# Side-chain changes in a minibinder against lactoylglutathione lyase

The starting design is an 84-residue helical minibinder modelled against the strands and loops of lactoylglutathione lyase.

Starting design: SNLISKQSRRLLKFIEGLFSKKEMEEMVEAAAKGKKGEKFLRKAHKEFLKRSSAYDVFSEEEKEKMFLAFKTALEELAAYRAAQ

Target: MIDHLGISVSNVTQAKTFYTSALAPLGYSLIIEFDGTQPGGFIGAGYGVAPKPDFWIAQGKPQLPPVHVAFRATTRAEVAAFHAAALAAGGKDNGGPGLRPHYHPNYYGAFVLDADGNNIEAVCHAPE

Structure prediction before any mutation:
């Protein structure tokens, strides 16, 4: 299992809008943000299940090529909610909620690009 | 004027979620010592980065920026308590 992950994003304000909305249906929350107004000027945000973040974003040069990250969802409804929330928050559609039987019969996934082109997925493996 | 900034209140709430009350008191006491407490605060910040899953995520430059925010928040809290 992955313990934690961090990515650089070109605009943390924009990325916060996207990730806060997209990850909420999956049980994530914005746990901490750094808005650049403290000494040092750090700009970033930590997401997870409180109190410990496991997904960090920070202001910097985006990864090249863009990354793919799939978050595990418990239900197909969570996958659909992820997709709708991510689009409403400014993401680009990269594959609507649905079965991907070329992976396996119960693979139910949705894909949205963030502003830096990172392919963010939610996936449920449970039978309906 | 010794009020804790909005940004520092947010960070302190996060720090308080990661540390015990005793650990918080030790960090605030170190912050109150200024330069004399900085070695302790750097050790505490390393632990903060580990407990927040940030230690291996960020560069040394980014960690230094995060340290300055961490130290400032604790210094503001120390000053607030001294004024009570």

On binder helix 1, Q7 and S8 meet target Q38, R10 forms a salt bridge with target E33, and L11, F14 and L18 cover target I31, I32, F34, P51 and P53. Binder S52, ending helix 3, and the following loop gather around target W56. Helix 4 lies across target F34, F42 and the loop containing P39 and G40. All structures and shifts in binding described here come from computation, not experiment.

1. The first mutant, S53N with E62Q, scores far above the starting design. In the binder loop, N53 keeps serine's hydrogen bonds to target W56 and the P53 backbone, adds one to target H4, and reaches target K52. Binder Q62 rests on target F42 as the glutamate did, while binder Q7 gains hydrogen bonds to the target backbone. Asparagine's longer polar side chain is a plausible cause, although the two changes are not separated. Both are carried forward.

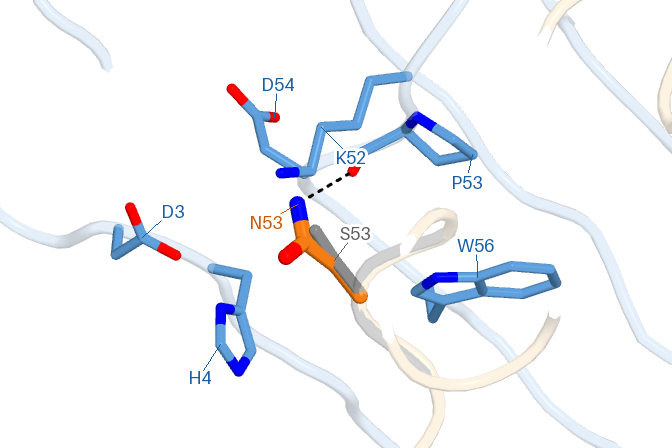
Binder change S53N, with the old side chain in gray, the new one in orange, and target residues including H4, K52, P53 and W56 in blue. Only one of the repeated predictions is pictured each time, with dashes for its possible hydrogen bonds; the text follows the consensus of the predictions, so the two can differ.

2. With F14W, N53Y, M66V and A69T, predicted affinity decreases sharply from the best design so far. Binder Y53 still touches target H4 and K52 but loses the asparagine's hydrogen bonds. Binder W14 and V66 retain their neighbors, and T69 hydrogen-bonds to the backbone of target P39. The loop's lost bonds may outweigh that gain, but any of the four changes could contribute.

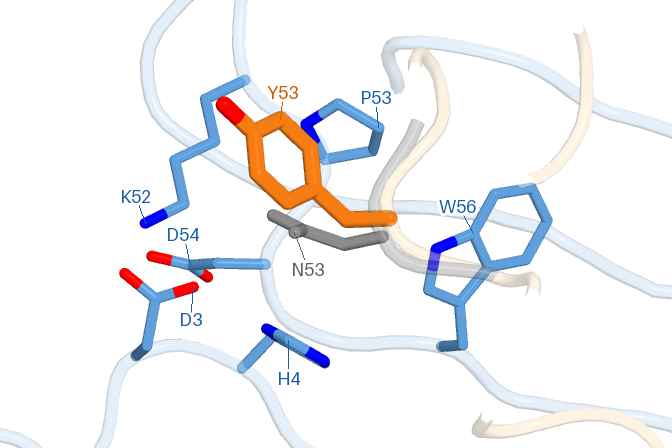
Binder change N53Y beside target H4, K52, P53 and W56.

3. The pair N53G and Q62E is strongly disfavored by the calculation. Binder G53 only grazes target H4 and W56, with no hydrogen bonds, while E62 stays against target F42. Glycine removes the amide and may loosen the loop, though the restored charge at binder position 62 could also matter.

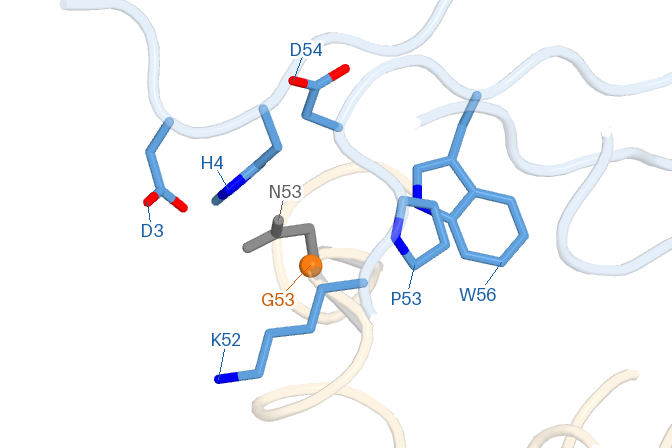
Binder change N53G near target H4, P53 and W56.

4. F58H alone scores about level with the best design so far and is not kept. In the binder loop, histidine preserves the contacts with target F42 and W56 but lets go of target A58. Elsewhere, binder Q62 and A69 gain hydrogen bonds to the target backbone as Q7 loses its own. A smaller, more polar ring appears adequate here.

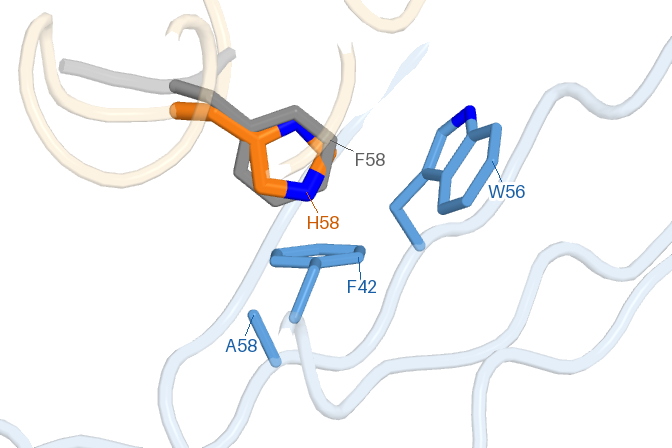
Binder change F58H among target F42, W56 and A58.

5. Together, Q7W, S52V, K65H and A73Y are expected to hurt greatly. Beforehand, binder Q7 hydrogen-bonds to the backbone of target E33 and D35, binder S52 and K65 meet target W56 and F42 respectively, and binder A73 skims target Q38. The mutant cannot be placed reliably on the target, so crowding by the added rings is only a guess.

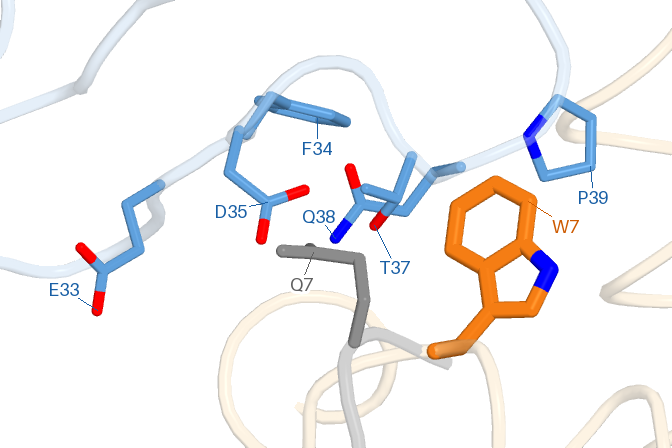
Binder change Q7W with target E33, D35 and Q38.

6. The mutant combining R10K, F58H, K65Q and Y80D is superior by the score. On helix 4, binder Q65 keeps lysine's contacts with target G40 and F42 and adds a hydrogen bond to the G40 backbone, a natural partner for an amide. Binder K10 gives up salt bridges with target E33 and D35, and binder position 80 has no lasting contact before or after. Since F58H alone is neutral, the benefit probably comes from the other changes or their combination. All four join the best design so far.

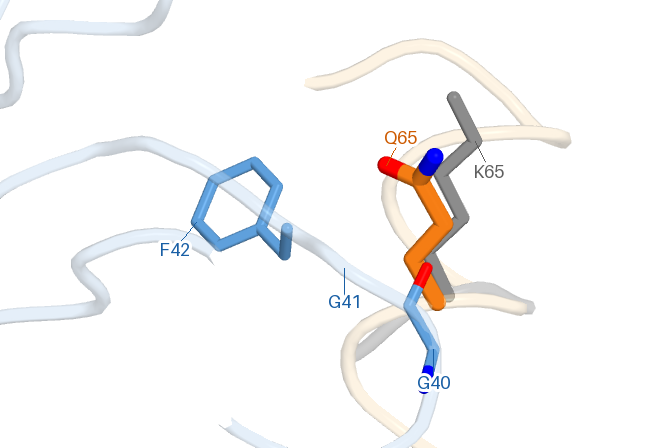
Binder change K65Q beside target G40, G41 and F42.

7. S52W scores far below the best design so far. At the end of helix 3, tryptophan spreads over target I32, F34, P53 and W56, but the backbone hydrogen bond to W56 disappears. Binder L11, F14 and L18 also lose contact with target F34, P53 and P51, respectively. The large ring seems to wedge helix 1 away from a surface it already covers.

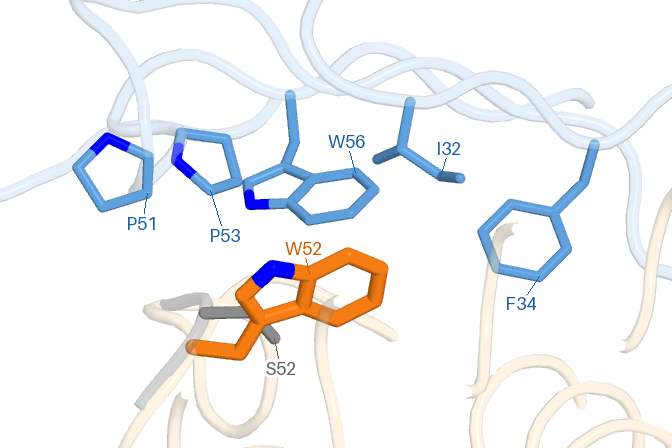
Binder change S52W among target I32, F34, P53 and W56.

8. The calculation strongly disfavors M27L, N53G, V57P and Q65K as a set. Binder G53 again forfeits the asparagine's hydrogen bonds, and K65 loses the bond to target G40. Binder P57 trades target W56 for H4, while binder position 27 stays out of the interface. The lost polar contacts offer a likely explanation, without singling out one change.

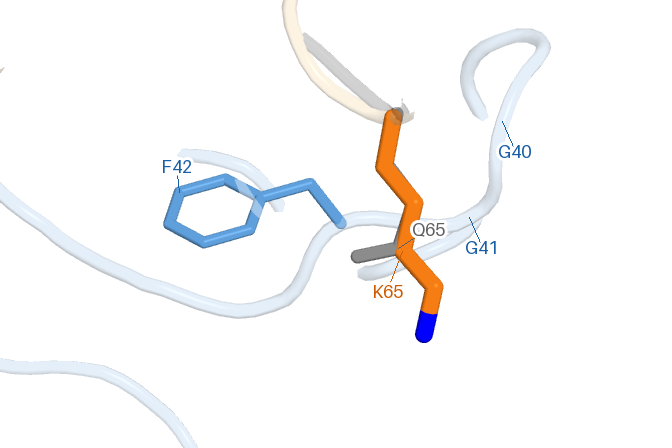
Binder change Q65K next to target G40, G41 and F42.

9. Predicted affinity decreases steeply with L18W and M66S. In the best design so far, binder L18 leans on target P51, and binder M66 lies against target F34 and F42. No dependable bound arrangement emerges for the mutant. Serine may be too small and polar for those rings, or tryptophan too bulky beside the proline.

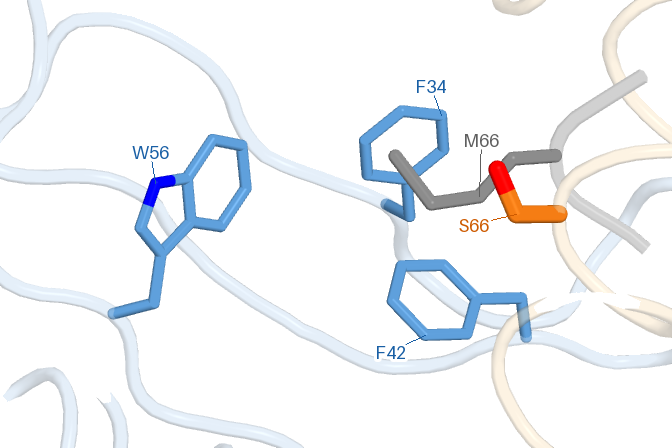
Binder change M66S with target F34, F42 and W56.

10. Q7Y with Q65H is inferior by the score. Binder Y7 still touches target Q38, and binder H65 keeps both the hydrogen bond to target G40 and the packing on target F42. The contacts therefore leave the decline unexplained.

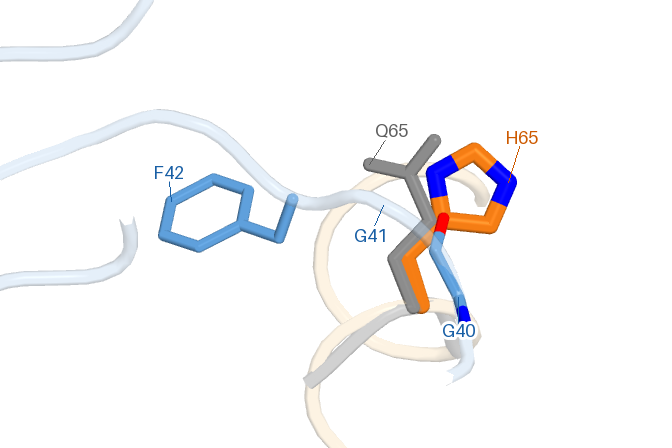
Binder change Q65H beside target G40, G41 and F42.

11. F48L, on helix 3, is favored by the calculation. Neither side chain holds a steady contact with the target, but nearby binder S52 now settles against target P53. The effect looks indirect: a smaller hydrophobic residue may let the helix seat more closely. The change is carried forward.

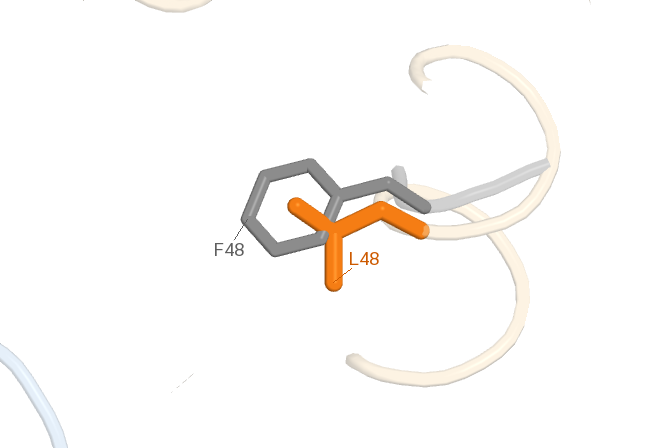
Binder change F48L, with no target residue near enough to be drawn.

12. N53D is expected to hurt. Binder D53 keeps the hydrogen bonds with target H4 and W56 and even gains a salt bridge with target K52. However, it loses the bond to the target P53 backbone and brings a negative charge close to target D3. Aspartate has nearly asparagine's shape but lacks its donor group, which suggests that a neutral hydrogen-bond donor is worth more here than a salt bridge.

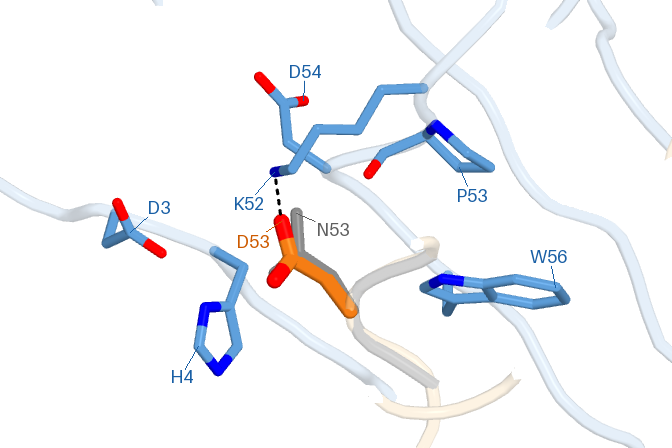
Binder change N53D among target D3, H4, K52 and P53.

13. The mutant carrying F14Y and Q65H scores below the best design so far. Binder Y14 covers the same target I31, I32 and P53, and binder H65 retains glutamine's contacts, so the interface shows no clear cause. Q65H is shared with mutant 10, which casts suspicion on it, but neither mutant tests it alone.

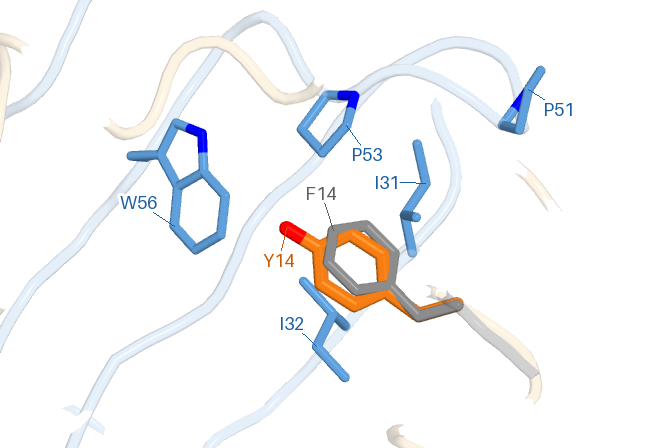
Binder change F14Y near target I31, I32 and P53.

14. With Q62M, predicted affinity decreases. On helix 4, methionine keeps the contact with target F42 and adds target A58, while binder M66 reaches target W56. The extra packing does not account for the result; this position may simply suit a polar side chain better.

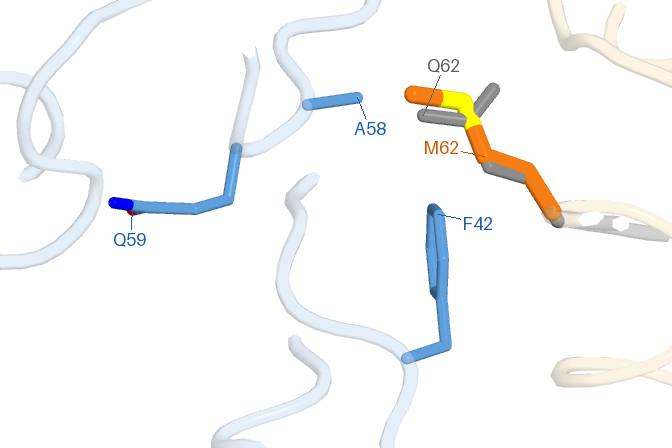
Binder change Q62M beside target F42, A58 and Q59.

15. R51K, H58R, M66L and A69T give a mutant that is far inferior by the score. Before these changes, binder R51 only brushes target K52, binder H58 and M66 flank target F42, and binder A69 shares a backbone hydrogen bond with target P39. The mutant's placement is too uncertain to read new contacts. Disturbed packing around the target's aromatic rings is one possibility.

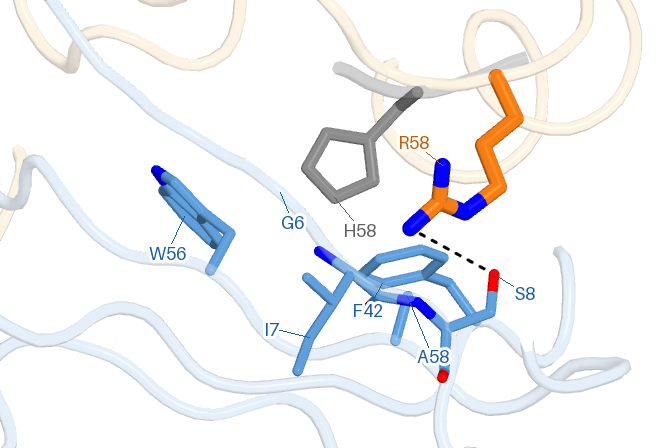
Binder change H58R with target G6, F42, W56 and A58.

16. L18W paired with H58Q is expected to hurt badly. The changes replace the binder's leucine against target P51 and its ring against target F42 and W56, and the model finds no trustworthy way to seat the result. L18W also appears in mutant 9, with the same outcome, so it is a suspect, although losing the ring may matter too.

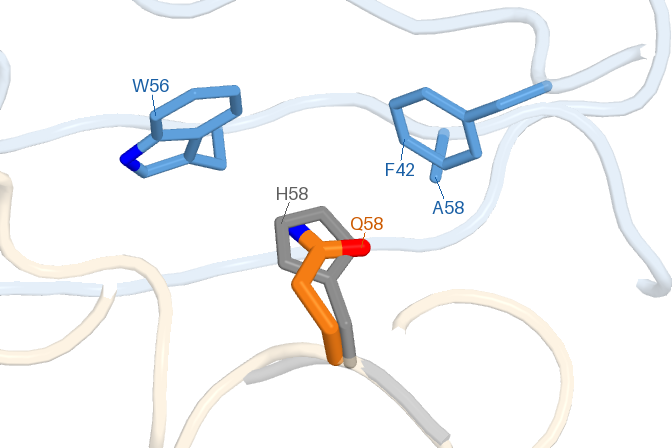
Binder change H58Q with target F42, W56 and A58.

The best design overall is mutant 11, which carries R10K, F48L, S53N, F58H, E62Q, K65Q and Y80D. It scores far above the starting design, and its interface is predicted with confidence.

Final design: SNLISKQSRKLLKFIEGLFSKKEMEEMVEAAAKGKKGEKFLRKAHKELLKRSNAYDVHSEEQKEQMFLAFKTALEELAADRAAQ

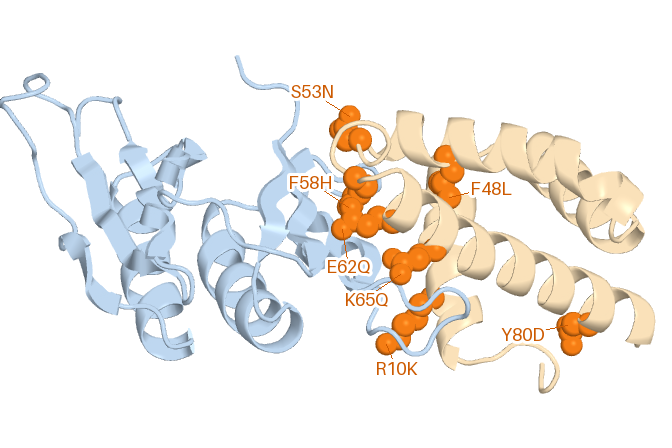
The whole final complex, with the target in pale blue, the binder in pale orange, and side chains that differ from the start as orange spheres.

The predictions favor a binder that covers this target's hydrophobic surface and places neutral amides around it. Binder L11, F14 and L18 cover target I31, I32, F34, P51 and P53, while binder M66 spans target F34 and F42. A ring at binder position 58, either phenylalanine or histidine, suits target F42 and W56. Among the amides, binder N53 bonds to target H4 and the P53 backbone, binder Q65 bonds to the target G40 backbone, and binder Q62 is preferred to methionine beside target F42. Away from direct contact, leucine is favored over phenylalanine at binder position 48.

Single changes argue against great bulk at binder position 52 and a negative charge at 53. Combined changes warn, less conclusively, against glycine or tyrosine at 53, tryptophan at 18, histidine at 65, and giving up M66 or the ring at 58. Added contacts alone do not ensure higher predicted affinity, especially when they cost an existing hydrogen bond.